# Design review: a minibinder against a TfoX-like protein

The target is a TfoX-like protein from Roseobacteraceae.

Target sequence: MALGDSDIAFALELFEPLGDLTTRRMFGGMAIYHQGVIFALLRSDATLLLKAEGDFRARLEADGWDRWTHTRKNGTETSMPYYIIPSEVLDDPESASDLARASLDSR

Starting binder: QLSLYERIRRARERTKDPEIQRFLDRVLRLYREVADGDMSDQEIFFMLIDALEKAGVPSSAIQILEDLADEDD

Predicted structure:
Amino acid sequence: MALGDSDIAFALELFEPLGDLTTRRMFGGMAIYHQGVIFALLRSDATLLLKAEGDFRARLEADGWDRWTHTRKNGTETSMPYYIIPSEVLDDPESASDLARASLDSR
Amino acid sequence: QLSLYERIRRARERTKDPEIQRFLDRVLRLYREVADGDMSDQEIFFMLIDALEKAGVPSSAIQILEDLADEDD
């Protein structure tokens, strides 16, 4: 499914409590910023991912979040510091906004 | 739409600012290190951003790449 207006609206509404949101569309997806700092993105398939580094990354992995990973032609894995937001978090805007704040703080 | 690679390459050829030329040359080198034939431009883009941030590149320079990727016409 390509990224649609309803997917974008959902993501922006979810993170609205942060305020100062800006976006950039790119390659069928969207990067999401707070005060010029990227903390989330929508992939072209409408999957919403949260940026996580350092101790916050380890926390998300311990909680079972899946990291965005690519397997190269030579069989090696490469990954980006973005984690798929689970449906239970997508259904809980307060939790989603708290985690977005933690993502921003992990920068 | 032009691919991410073509957008970077054309911007490199068109700019006369040596600072921007140097940055885009660095981006093209990183592109060759991260890109794989199976990767989408979106995957390559976010890998480039991550690599540049980890290398300590200022956000003002990274915005040049973000502007090239922006599809909002």

All structures and binding effects described here are computed, not measured.

1. The first mutant, E33P+Q42Y+D67E, has reduced predicted binding, so the starting design remains the running best. Binder Q42 hydrogen-bonds to the backbone of target L42 and S44 and lies against R43 and W68. Tyrosine keeps only W68 of these and adds target F27. Binder position 67 loses its salt bridge to target R24, while position 33 only grazes target R72 either way. This mutant alone cannot show which mutation is responsible.

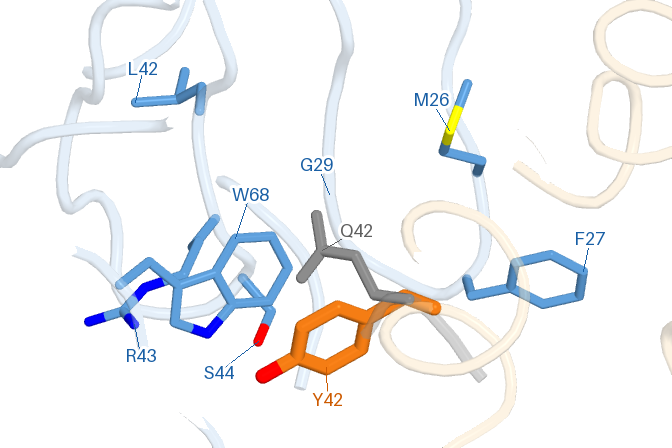
Q42Y, with the old side chain in gray, the new one in orange, and target residues including F27, L42, R43, S44 and W68 in blue. These views use one predicted model apiece and draw its polar contacts as dashes; some don't hold up in repeat predictions, and the text doesn't count them.

2. E66D reduces predicted binding and is dropped. In binder helix 4, E66 rests against target R24 and Y33 and hydrogen-bonds to Y33. Aspartate holds on to Y33 but loses R24. Since the charge is the same, its shorter reach is the likely cause.

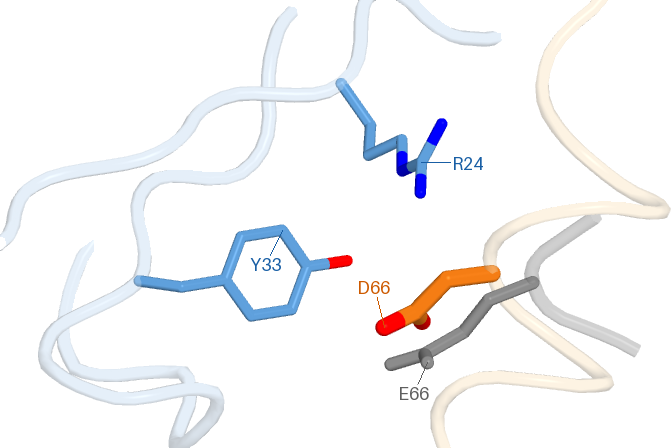
E66D beside target R24 and Y33.

3. With E43F, predicted binding is improved, and this mutant becomes the running best. The glutamate in binder helix 3 touches only target W68, whereas phenylalanine spans W68, T69, H70, T78 and M80. A ring probably covers this partly nonpolar patch better than a carboxylate, which is costly to remove from water. Binder K54 also gains a salt bridge to target E53.

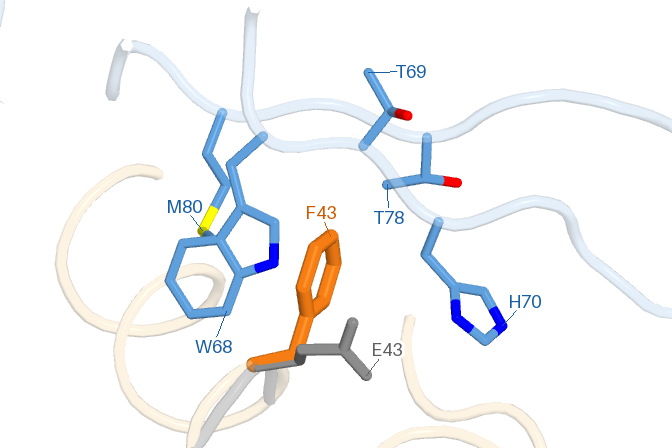
E43F among target W68, T69, H70, T78 and M80.

4. G37E leaves predicted binding unchanged and is not kept. The binder's loop glycine hardly reaches target K73, while glutamate lies against it and forms a salt bridge. An ion pair on a loop may gain too little over contact with water to matter.

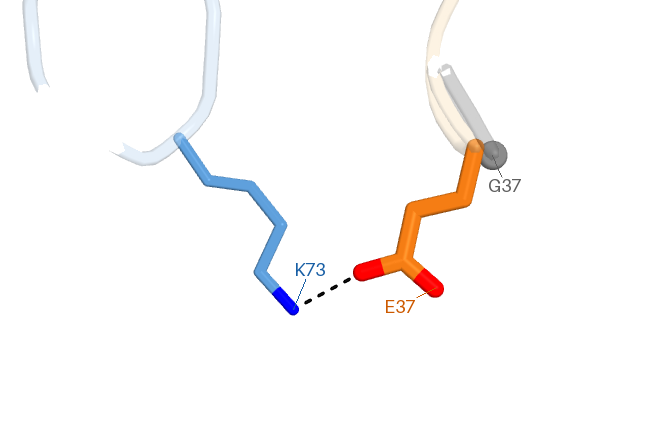
G37E beside target K73.

5. For D67E alone, predicted binding is unchanged, and the running best stands. The salt bridge to target R24 fades to a glancing contact, which suggests that this ion pair contributes little.

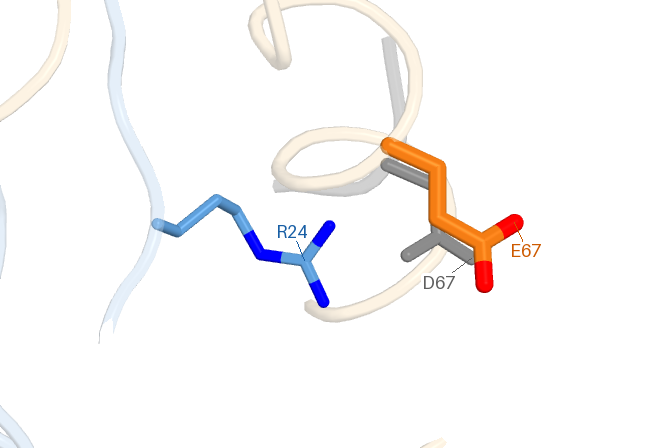
D67E beside target R24.

6. Predicted binding is reduced by E71S, so the glutamate stays. In the binder's tail, E71 lies along target R25 and M26, pairs backbone to backbone with R25, and hydrogen-bonds to the backbone of F27 and G28. Serine retains only a faint contact with R25, and binder F45 loses target F27. The longer side chain appears to hold the tail against the target strand and the loop after it.

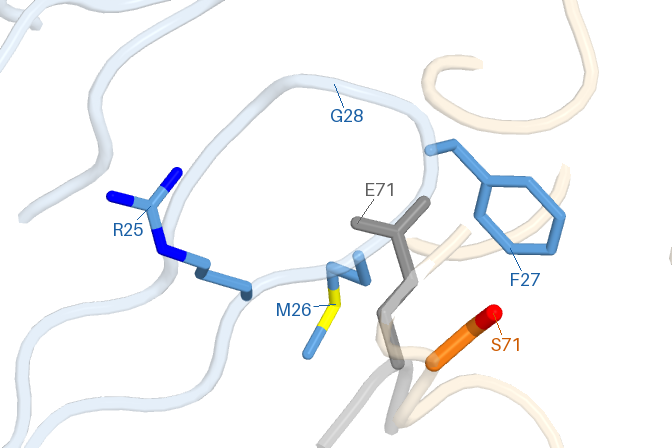
E71S with target R25, M26, F27 and G28.

7. E66K greatly reduces predicted binding and is discarded. Lysine gives up the hydrogen bond to target Y33 and nearly all contact with Y33 and R24. It cannot accept a hydrogen bond as glutamate does, and its positive charge is probably repelled by R24.

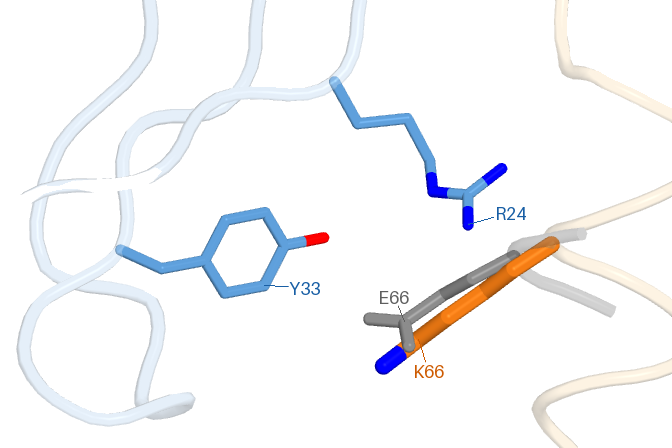
E66K beside target R24 and Y33.

8. The D36K mutant shows unchanged predicted binding and is not carried forward. The binder loop loses a salt bridge to target R72 and a hydrogen bond to the backbone of target K73, and binder V34 loses its hydrogen bond to R72. Lysine still leans on R72 despite their like charges. The contacts do not explain why this is tolerated.

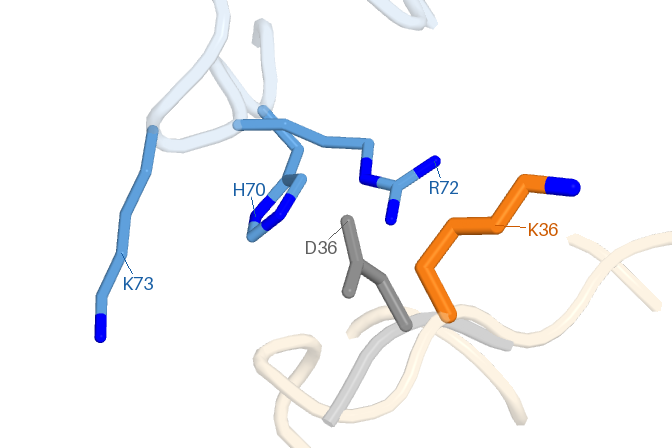
D36K with target H70, R72 and K73.

9. M47Y improves predicted binding and joins E43F in the running best. Methionine in binder helix 3 touches only target M80, while tyrosine also reaches T78. A second ring, one turn from binder F43, plausibly covers the same patch more fully. New contacts elsewhere may help, including a salt bridge from binder D50 to target K51.

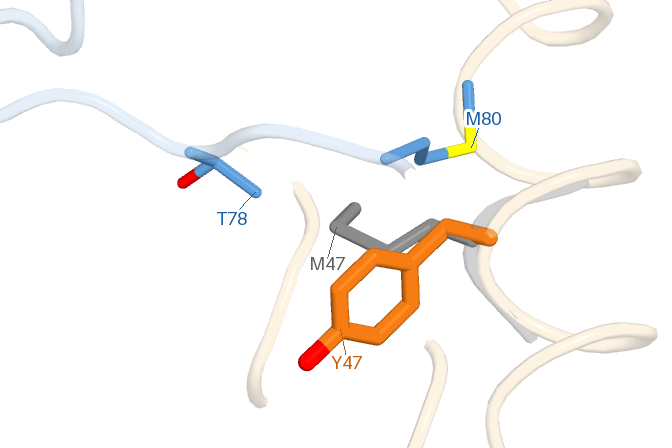
M47Y beside target T78 and M80.

10. When E66D is made in this running best, predicted binding is greatly reduced, and E66 is retained. Aspartate now loses the hydrogen bonds and packing with both target R24 and Y33, touching only M26. Negative charge alone again seems insufficient without glutamate's length.

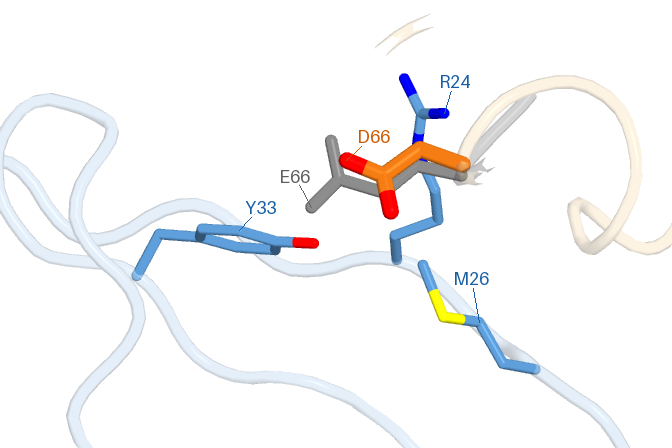
E66D with target R24, M26 and Y33.

11. Predicted binding is unchanged with D41E, which is set aside. Either acid at this position in binder helix 3 rests on target F27, and the extra methylene finds no new partner.

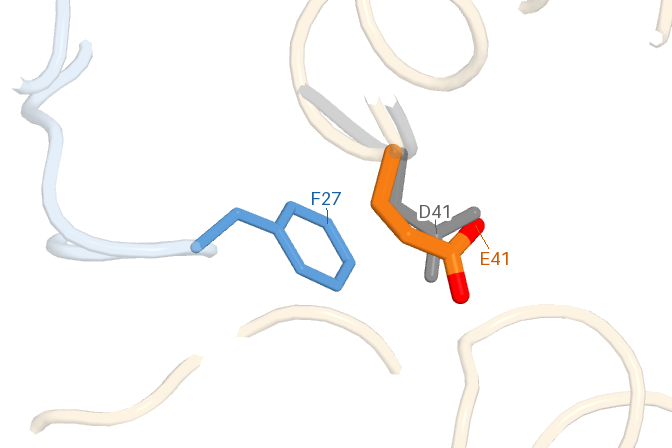
D41E beside target F27.

12. Q21R also leaves predicted binding unchanged and is not kept. Neither glutamine nor arginine at this site in binder helix 2 makes a lasting contact with the target, consistent with the neutral result.

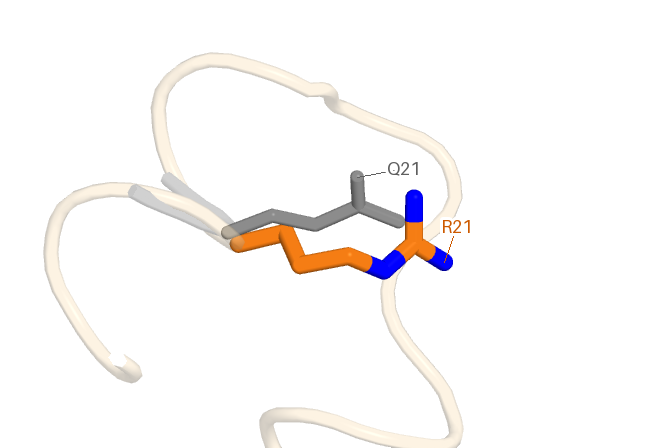
Q21R, with no target residue near enough to be drawn.

13. With L4I, predicted binding is reduced, so leucine stays in binder helix 1. Both isomers touch target F27, but contacts shift elsewhere, and binder F46 loses target W68. Isoleucine branches closer to the backbone and may disturb the packing, though the contacts give no clear cause.

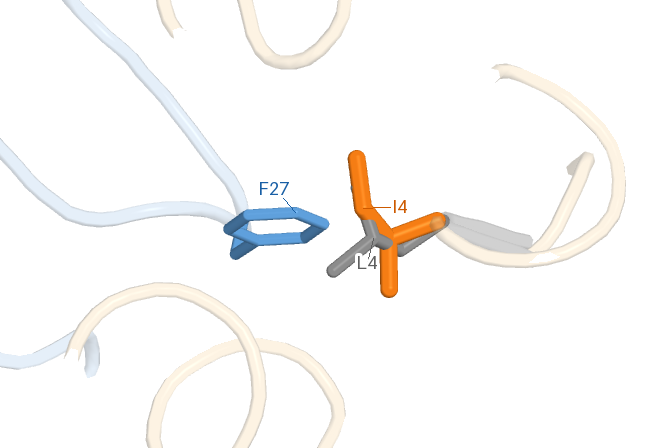
L4I beside target F27.

14. Q42R reduces predicted binding and is dropped. Arginine trades glutamine's hydrogen bonds to the backbone of target L42 and S44 for bonds to the F27 backbone and to S44. It keeps target R43 and W68 and adds packing against F27. Placing a positive charge beside R43 may outweigh these contacts.

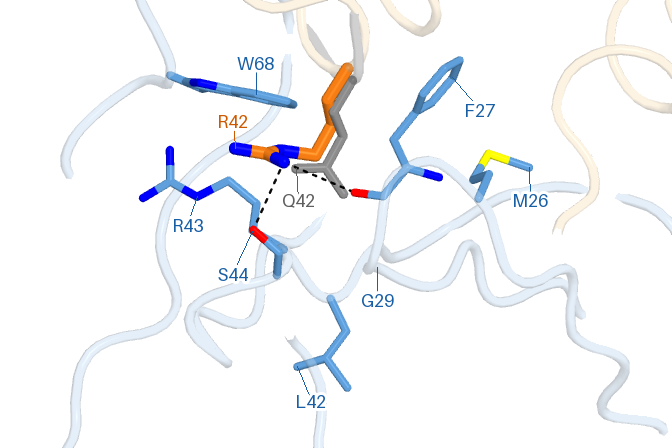
Q42R among target F27, L42, R43, S44 and W68.

15. For I8V+Q42E+D70S, predicted binding is improved, and all three mutations enter the running best. Binder E42 loses the hydrogen bond to target L42 but bonds to both the backbone and side chain of S44, nestling among F27, R43 and W68. An acid may suit the neighborhood of R43, which would fit the Q42R result. Binder position 8 has no lasting target contact before or after. Position 70 gives up its salt bridge to target R24, which binder D72 now touches. No single mutation can be credited.

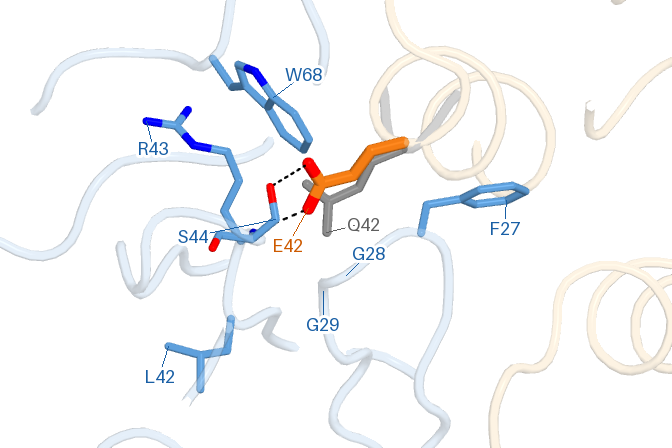
Q42E among target F27, L42, R43, S44 and W68.

16. D67E in this background leaves predicted binding unchanged and is not adopted. This time both acids form the salt bridge to target R24. The swap is neutral whether the bridge survives or not, so side-chain length seems unimportant here.

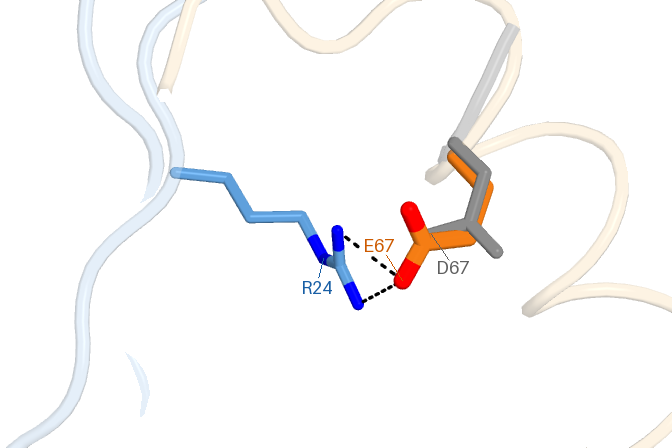
D67E next to target R24.

17. D38S+F43L+K54A reduces predicted binding, and the running best stands. Leucine keeps target W68, H70 and M80 but loses T69 and T78, and alanine removes the salt bridge to target E53. Where binder D38 only brushes target H70, serine hydrogen-bonds to it and touches K73. The smaller side chain at 43 and the lost ion pair are plausible costs, but their effects cannot be separated.

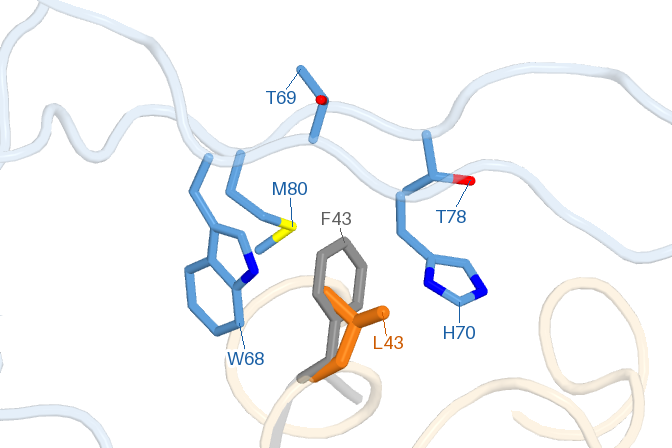
F43L among target W68, T69, H70, T78 and M80.

The best design overall is mutant 15, which carries I8V+Q42E+E43F+M47Y+D70S. Its predicted binding is greatly improved over the start, and its interface is modelled with confidence.

Final binder: QLSLYERVRRARERTKDPEIQRFLDRVLRLYREVADGDMSDEFIFFYLIDALEKAGVPSSAIQILEDLASEDD

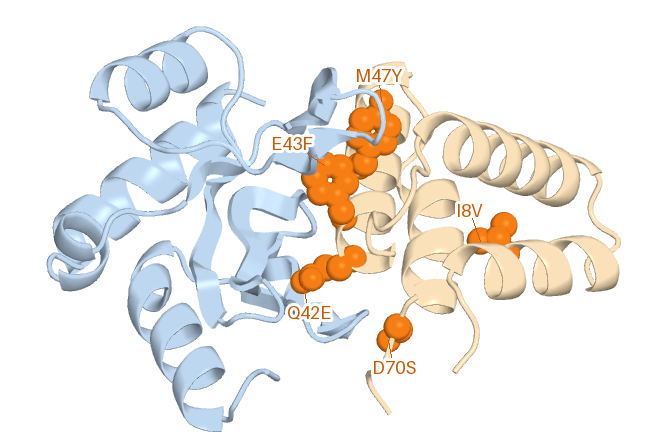
The final complex, with the target in pale blue, the binder in pale orange, and side chains that differ from the start as orange spheres.

The predictions favor an aromatic face on binder helix 3. F43 and Y47, each supported by a single mutation, together cover the target patch around W68, H70, T78 and M80. Binder F45 and F46, never varied, extend this face toward target M26, F27 and L41. Leucine is preferred to isoleucine at binder position 4, against target F27.

Around this core, the predictions favor glutamate at binder position 66, reaching target Y33, and at 71, holding the backbone of target F27 and G28. Glutamate also appears to suit position 42, though it is tested only alongside other mutations. The changes to avoid are positive charge at binder positions 42 and 66, each near a target arginine, and shorter side chains at 66 and 71. Adding or removing peripheral salt bridges at binder positions 36, 37 and 67 makes little difference to predicted binding.